Q: What is the target?

A: It is a nuclear transport factor 2 family protein from Rhodobacterales, or possibly one domain of it.

Q: Here are the starting sequences.

Target: MTIKSTIFAAAVAAVALSQVAGATSRQEEAVHQAHERYLAAINANDTDAFLATVTDDIVFIAPNSPVMVGKTQVGPWVRGYFDAVETSWQKTSVEFVVSGDWAFERYTYQAVDTPRAGGAASVDTGNGINIYRVGQDGVWRVARDVWATDGGPVVTLEGGTCMGVAAPC

Binder, a 64-residue minibinder: MSEEIKRMLEEIVRIFLKQMRRQGVKDDEALREIYDIMKILGLTEEQIEYGIRKYYEFVKESKQ

The predicted pose of the binder on its target:
């Protein structure tokens, strides 16, 4: 003897509505691919690969750091970071919009930094904005990266801070 | 200006306010820094004006 089960359509409808997200536009896909290349270079801990994914006029606005303008300032800072820690970043795109030759992306992140000199890994979480620009070569690159940590107040150390760790940049 | 751009500008302002407060910068002192940052980001004058207006709103909210 089989007992019939009744399934209410309301649960199915709610699930179906949450999956209405369709295919991205070609521009949105290109921006997503630029994000993936940028993140992959960071996760390779490779300064030269990283610099290939950003514009010449890149601007970094990082926690506990002065504003950095251009590869001449961002490059050494990123190199110092990769030299001091092995870093692993996860980023989640919350939303983004393409506007002409520029695109804006809002993201959340988790970074796990393991000091190369030894000691415990640290975890940082937060949120940020990536701004992208398409070049004359048709390639989208990160032009701006602006982020804030969820972490508490930090004591400022001499020589600046790379993601909350004092290190030569 | 689209609603998506407005949301992005608001988030930029929230990020800067959060960063300035972590560094111990008073909200009134941070205004010039936020203005300069928005110019460095390459935002238009309309976008900067919107961001500054939001800065004042967020500062008032946090003082309650």
């Amino acid at each position: 003897m089989t007992i019939k089960s009744t399934i209410f359509a309301a649960a199915v409808a709610a699930v179906a509505l949450s999956q209405v997200a369709g295919a991205t536009s070609r521009q949105e896909e290109a921006v997503h691919q630029a994000h993936e290349r940028y993140l992959a270079a960071i996760n390779a801990n490779d300064t030269d690969a990283f610099l290939a994914t950003v514009t010449d006029d890149i601007v970094f606005i990082a926690p506990n750091s002065p504003v950095m303008v251009g590869k001449t300032q961002v490059g050494p800072w990123v190199r110092g970071y990769f030299d001091a820690v092995e870093t692993s970043w996860q980023k989640t795109s919350v939303e983004f919009v393409v506007s002409g030759d520029w695109a804006f992306e809002r993201y959340t992140y988790q970074a796990v930094d393991t000091p190369r000199a030894g000691g415990a890994a640290s975890v940082d979480t937060g949120n940020g904005i990536n701004i992208y620009r398409v070049g004359q070569d048709g390639v989208w690159r990160v032009a701006r990266d602006v982020w804030a940590t969820d972490g508490g107040p930090v004591v400022t150390l001499e020589g600046g801070t790379c993601m909350g760790v004092a290190a030569p940049c | 200006m689209s609603e998506e751009i407005k949301r992005m500008l608001e988030e930029i302002v929230r990020i800067f306010l959060k960063q300035m407060r972590r560094q111990g910068v008073k909200d009134d002192e941070a205004l010039r820094e936020i203005y300069d940052i928005m110019k460095i980001l390459g935002l238009t004058e309309e976008q900067i004006e919107y961001g500054i207006r939001k800065y004042y709103e967020f500062v008032k909210e946090s003082k309650q």

Where do they meet?

A: The site is mostly strands, with hydrophobic target residues such as Ile61, Phe104, Ile129 and Val146 alongside charged Glu95 and Arg106. The binder's first helix makes most of the contacts, and its second adds a smaller patch. Structures and outcomes here are computed, not measured, with binding changes reflecting how a structure prediction model rates each variant's interface. Each variant is built on and compared with the reference, the best design so far.

Q: What does R7A+Q23D do?

A: In the binder's first helix, Arg7 forms a salt bridge with target Glu95, while Gln23 only grazes target Asn64 and Ser65. The variant ranks far worse and has no reliable placement on the target. Alanine cannot make the bridge, which may matter, though Asp23 could contribute too.

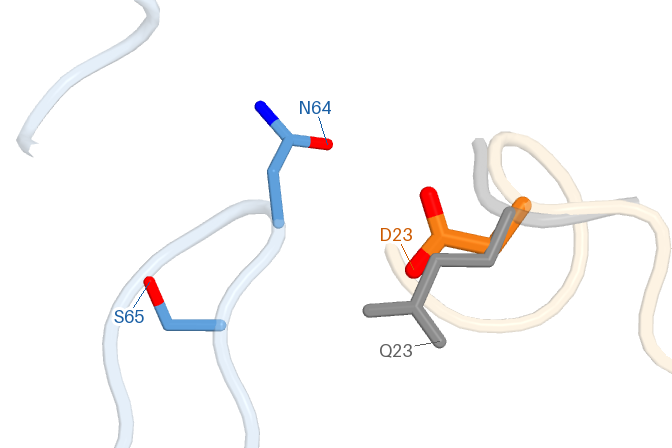
Q23D near target Asn64 and Ser65, with the variant laid onto the reference pose, the old side chain gray, the new one orange and target residues blue. Here and below, any dashes link polar atoms that lie close in one sampled model; the text follows the consensus of the predictions, so the two can differ.

Q: And M8I+R22E?

A: Both are in the first helix. Met8 rests against target Glu95, Phe104 and Arg106; Arg22 lies on target Thr149 and hydrogen-bonds to the backbone of Gly151 and Gly152. Predicted affinity falls. Of Met8's partners, Ile8 keeps only Phe104, and Glu22, which cannot donate arginine's hydrogen bonds, makes no lasting contact. Either loss could be responsible.

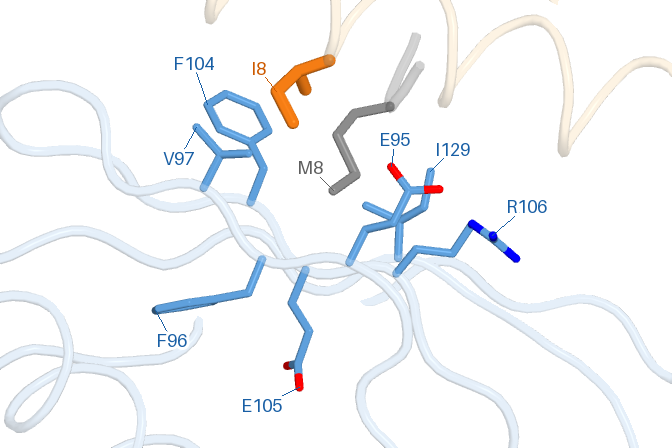
M8I with target Glu95, Phe104, Arg106 and Ile129.

Q: How does R7N+R22Y fare?

A: It replaces the binder arginines that reach target Glu95 and the Thr149 to Gly152 stretch. This is predicted to impair binding severely, and the model finds no convincing pose. Short, neutral asparagine cannot form Arg7's salt bridge, but its effect is inseparable from the tyrosine's.

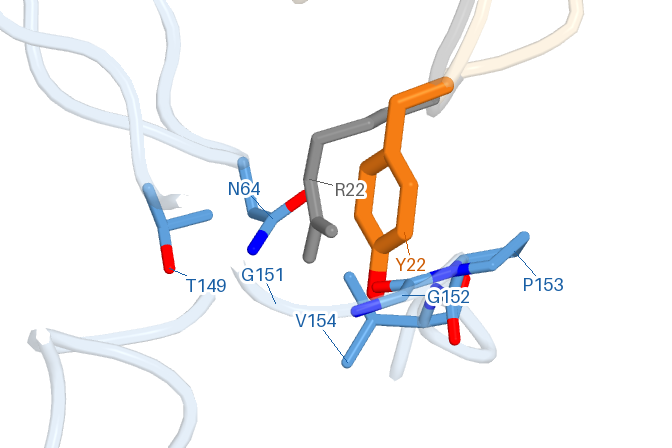
R22Y near target Thr149, Gly151 and Gly152, with the variant laid onto the reference pose.

Q: What about I15Q+R22H?

A: Binder Ile15, midway along the first helix, sits on target Gly128, Trp147 and Ala148, and Arg22 again meets Thr149 and the glycines. Predicted affinity drops sharply, leaving the pose uncertain. Polar glutamine may be costly to bury where isoleucine fits, and histidine lacks arginine's reach.

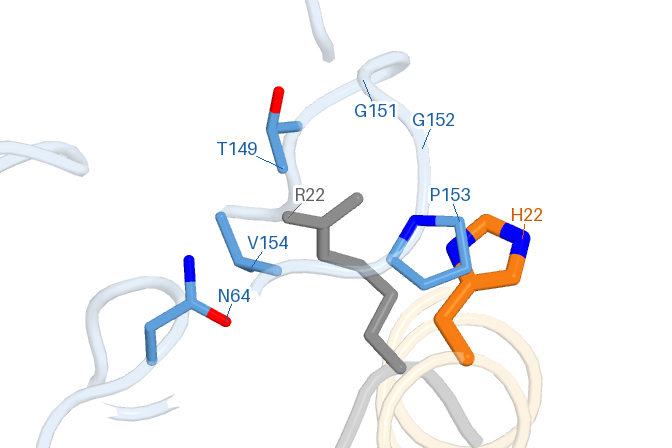
R22H near target Thr149, Gly151 and Gly152, with the variant laid onto the reference pose.

Q: What happens with R22K+L43M?

A: Arg22 has its hydrogen bonds to the target backbone, while binder Leu43, in a loop, has no consistent target partner. The variant ranks much worse, without a dependable pose. Both substitutions are chemically mild, and the contacts do not explain so large a drop.

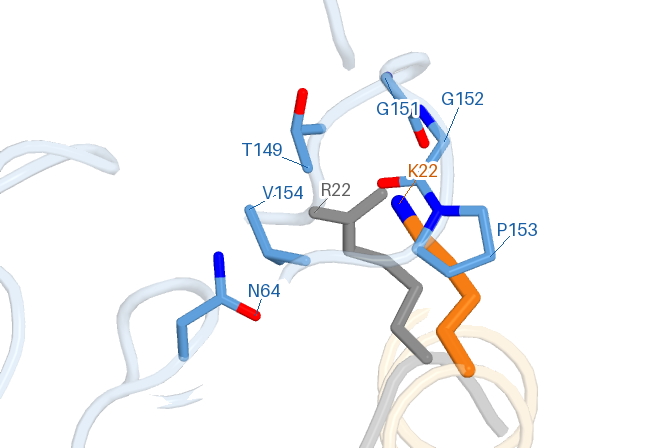
R22K near target Thr149, Gly151 and Gly152, with the variant laid onto the reference pose.

Q: And R7F+K18H?

A: Arg7 pairs with target Glu95. Further along the helix, Lys18 touches target Ala148, hydrogen-bonds to the Thr149 backbone and forms a salt bridge with Asp150. Predicted affinity falls steeply, and no clear pose emerges. Phenylalanine is uncharged and histidine mostly so, which probably removes both ion pairs.

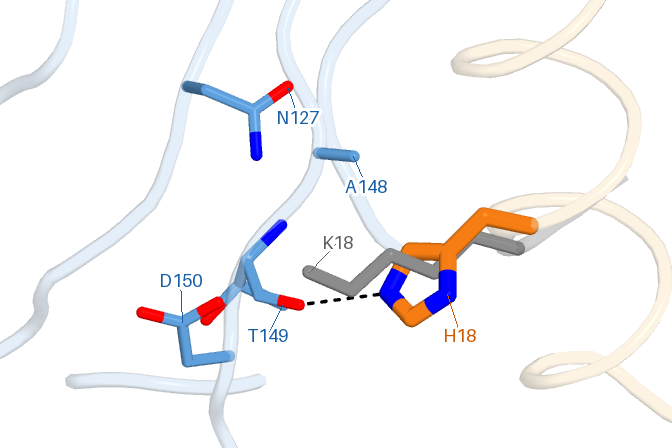
K18H with target Asn127, Ala148, Thr149 and Asp150.

Q: How does M8I+I15T compare?

A: Met8 covers target Glu95, Phe104 and Arg106, and Ile15 covers Gly128, Trp147 and Ala148. The pair is predicted to impair binding, and its placement is unreliable. Threonine is branched like isoleucine but smaller and polar, so it may fill that patch poorly; Ile8's share is unknown.

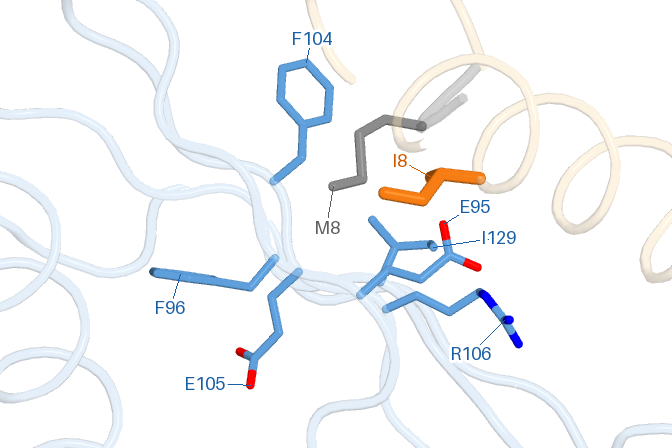
M8I with target Glu95, Phe104, Arg106 and Ile129.

Q: What of E11R+I40T?

A: Binder Glu11, in the first helix, lies against target Arg106 and Ile129 and hydrogen-bonds to Asn127. Ile40, in the second, contacts target Val59 and Val67. This variant ranks far worse and cannot be placed with confidence. Arg11 would bring positive charge beside target Arg106, and Thr40 would offer the valines less hydrophobic surface.

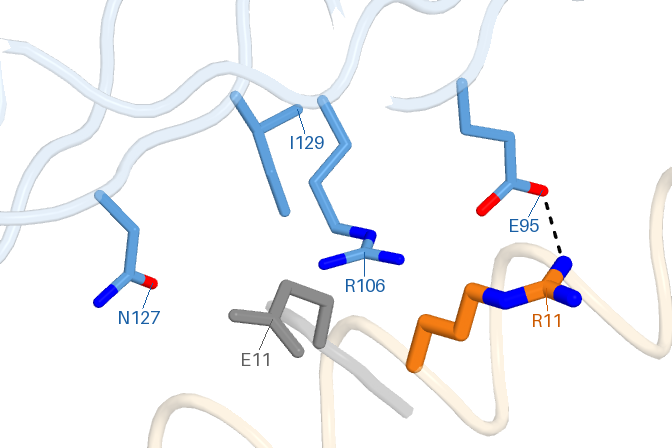
E11R with target Glu95, Arg106, Asn127 and Ile129.

Q: And M8L+K18T?

A: Met8 contacts the target's Phe104 patch, and Lys18 reaches Ala148, Thr149 and Asp150. A large fall in predicted affinity follows, with no settled pose. Threonine cannot replace lysine's salt bridge, a plausible cause, though leucine's different shape may also count.

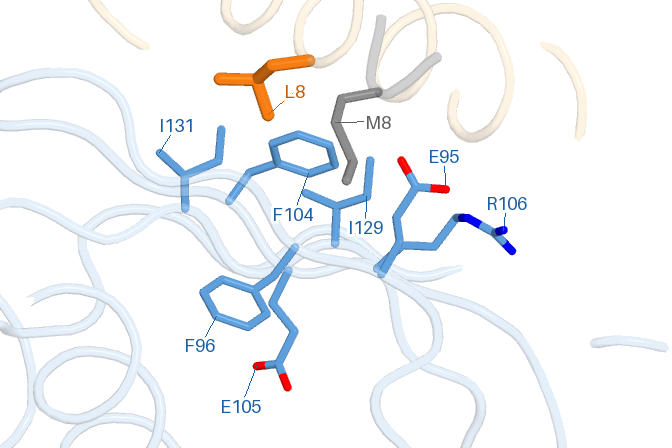
M8L with target Glu95, Phe104, Arg106 and Ile129.

Q: What does K18M+R22V do?

A: It replaces both positive binder residues facing the target's Ala148 to Gly152 stretch. The variant ranks worse. Neither new residue keeps a stable contact, and the pose shifts: binder Ile5 leaves target Phe104, and binder Leu41 leaves target Ile61. Nonpolar side chains cannot supply the former hydrogen bonds, which may loosen this end of the helix.

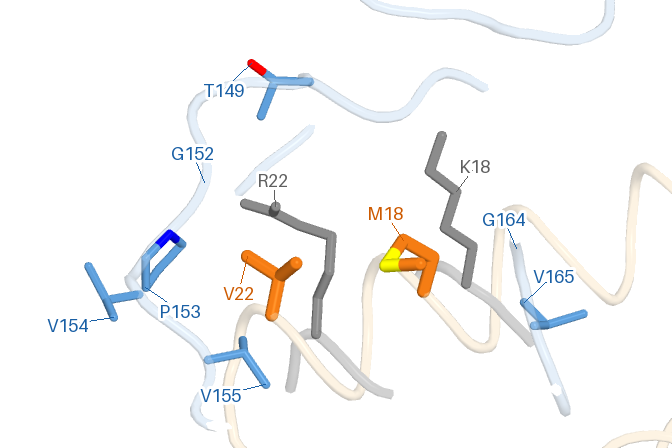
R22V and K18M with target Thr149, Gly152, Pro153 and Val154.

Q: How about E11Y+L41A?

A: Glu11 meets target Arg106, Asn127 and Ile129. Leu41, in the second helix, rests on target Ile61 and Arg144, and hydrogen-bonds to Arg144 through its backbone. The substitutions are predicted to impair binding greatly, and the pose is doubtful. Tyrosine removes a negative charge near Arg106, while alanine probably leaves a gap over Ile61.

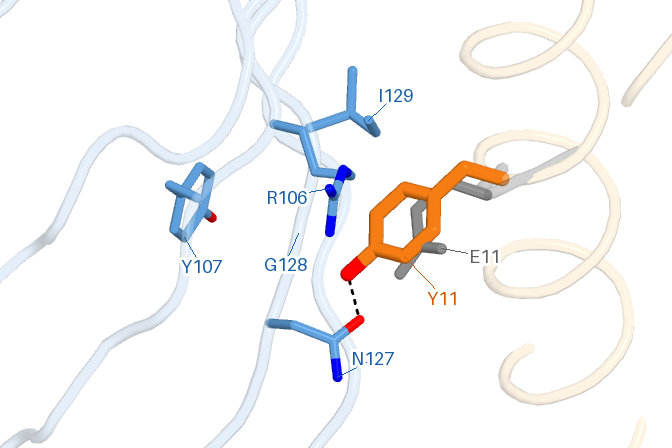
E11Y with target Arg106, Asn127 and Ile129.

Q: What about M8I+I37L?

A: Met8 touches target Glu95, Phe104 and Arg106, and Ile37, in the second helix, touches target Ile61 and Val67. Predicted affinity rises sharply, and this variant becomes the reference. Ile8 contacts Phe104, Arg106 and now Ile129, while Leu37 keeps only Ile61. Elsewhere, binder Ile5 gains target Val97, Arg7 adds packing against Glu95, and Lys18 hydrogen-bonds to Asn127.

The reshaped side chains may seat the helices better. Ile8 also appears in two variants that rank worse, so its value may depend on its partner, and neither substitution can take sole credit.

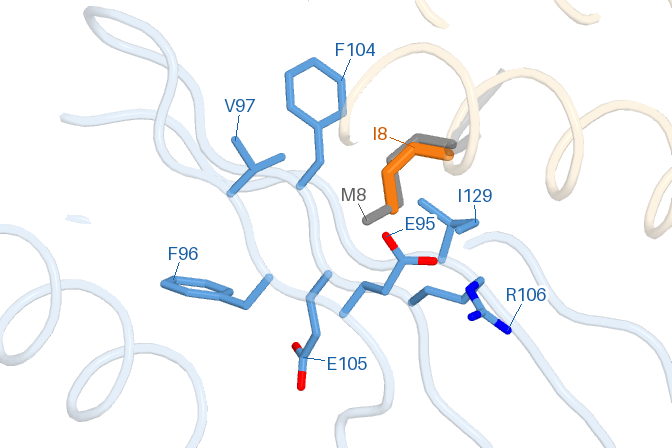
M8I with target Val97, Phe104, Arg106 and Ile129.

Q: On that reference, what does R7F+I15V do?

A: Arg7 leans on and pairs with target Glu95, and Ile15 now touches target Asn127, Gly128 and Trp147. The variant ranks far worse, with no trustworthy pose. Phenylalanine gives up the salt bridge, and valine, one carbon smaller than isoleucine, may pack less snugly.

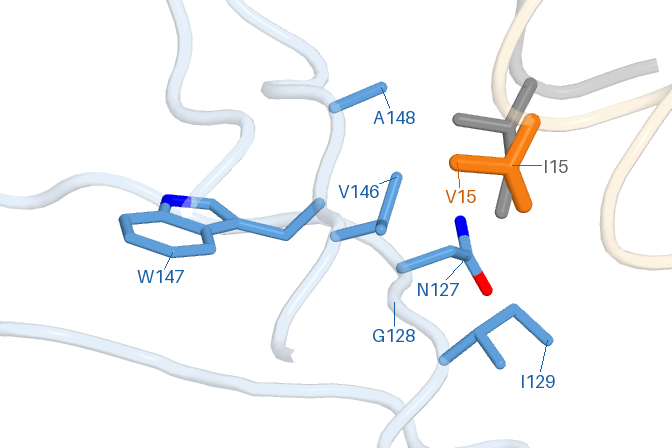
I15V with target Asn127, Gly128, Ile129 and Trp147.

Q: And K18S+R22Y?

A: Here Lys18 engages target Asn127, Ala148 and Asp150, while Arg22 lies against target Thr149 and Gly151. Predicted affinity declines. Ser18 merely brushes Ala148 and Thr149, whereas Tyr22 contacts Asn64 and Thr149 and hydrogen-bonds to the backbone of Thr149 and Gly151. Binder Ile15 gains target Ala148, but Ile8 loses Arg106. Losing lysine's polar contacts may outweigh what tyrosine adds.

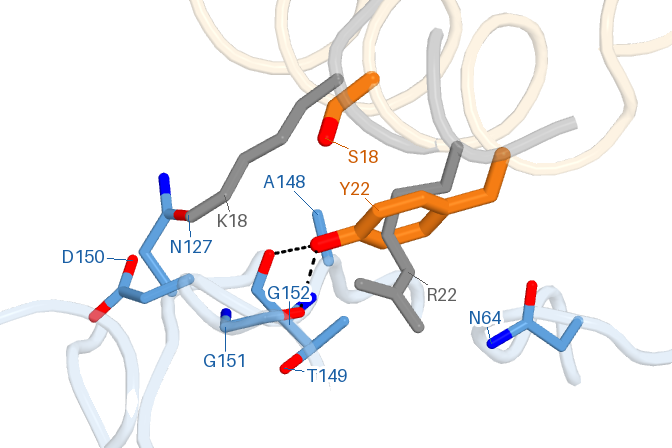
R22Y and K18S with target Asn64, Asn127, Thr149, Asp150 and Gly151.

Q: How does E11R+F16Q fare?

A: Glu11 still meets target Arg106, Asn127 and Ile129, and Phe16, also in the first helix, covers target Ile61 and Val146. This is predicted to impair binding heavily, and the model gives no firm placement. Arginine may repel Arg106, and glutamine probably suits the hydrophobic patch less than an aromatic ring does.

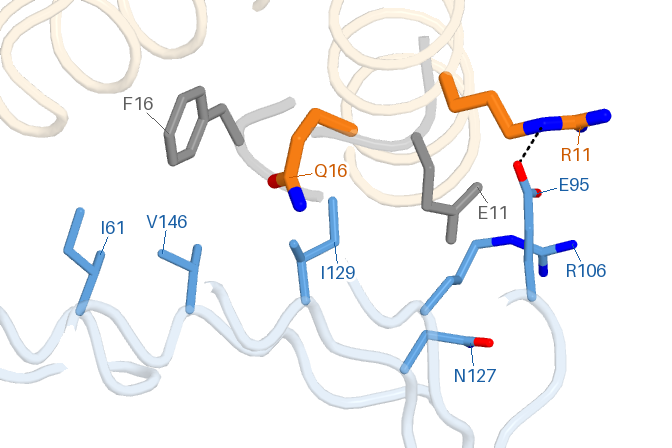
E11R and F16Q with target Ile61, Arg106, Asn127, Ile129 and Val146.

Q: What happens with I12L+R22Q?

A: Ile12, in the first helix, touches target Ile129, and Arg22 rests on target Thr149 and Gly151. The variant ranks better and becomes the reference. Leu12 reaches Val146 as well as Ile129, and Gln22 hydrogen-bonds to the Thr149 backbone. Binder Ile15 gains target Ile129, while Arg7 loses its packing on Glu95 but keeps the salt bridge. Fuller hydrophobic coverage may help, though the two effects cannot be separated. Position 22 evidently need not be positive in this setting.

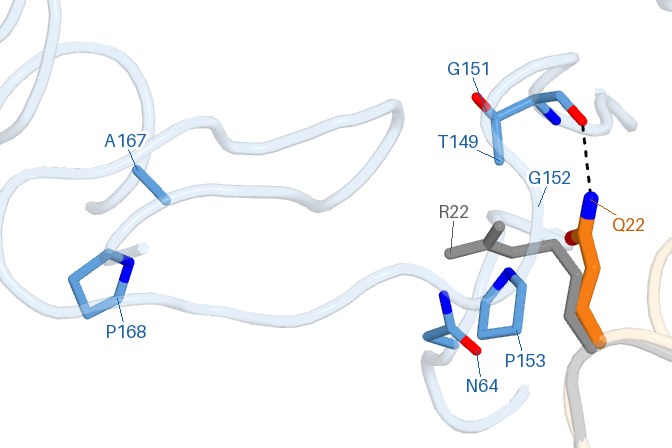
R22Q with target Asn64, Thr149, Gly151 and Gly152.

Q: Which design is best overall?

A: That last one, carrying M8I+I12L+R22Q+I37L. It ranks far better than the start, and its interface is predicted with confidence.

Its sequence: MSEEIKRILEELVRIFLKQMRQQGVKDDEALREIYDLMKILGLTEEQIEYGIRKYYEFVKESKQ

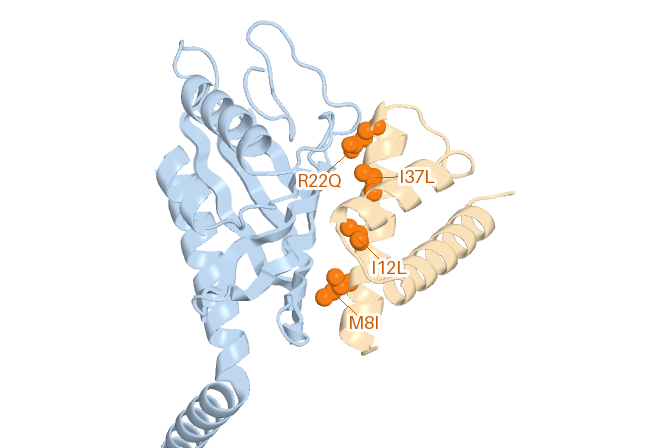
The whole final complex, with the target pale blue, the binder pale orange and side chains that differ from the start as orange spheres.

Q: What does this target want from a binder?

A: The predictions favor a hydrophobic stripe on the first helix: Ile8 on target Phe104 and Ile129, Leu12 on Ile129 and Val146, Ile15 over Asn127 to Ile129 and Trp147, and Phe16 on Ile61 and Val146. From the second helix, Leu37, Ile40 and Leu41 together cover the patch around target Val59, Ile61 and Val67.

Around that core, they favor matched charges: binder Arg7 with target Glu95, Glu11 with Arg106, and Lys18 with Asp150. Binder Gln19 and Gln22 supply hydrogen bonds to the target backbone.

They disfavor removing or reversing those charges, and putting smaller or polar side chains at binder positions 15, 16, 40 and 41. Because every variant combines substitutions, these preferences are inferences, best supported at positions 7, 11, 15 and 18, where every replacement tried belongs to a variant that ranks worse.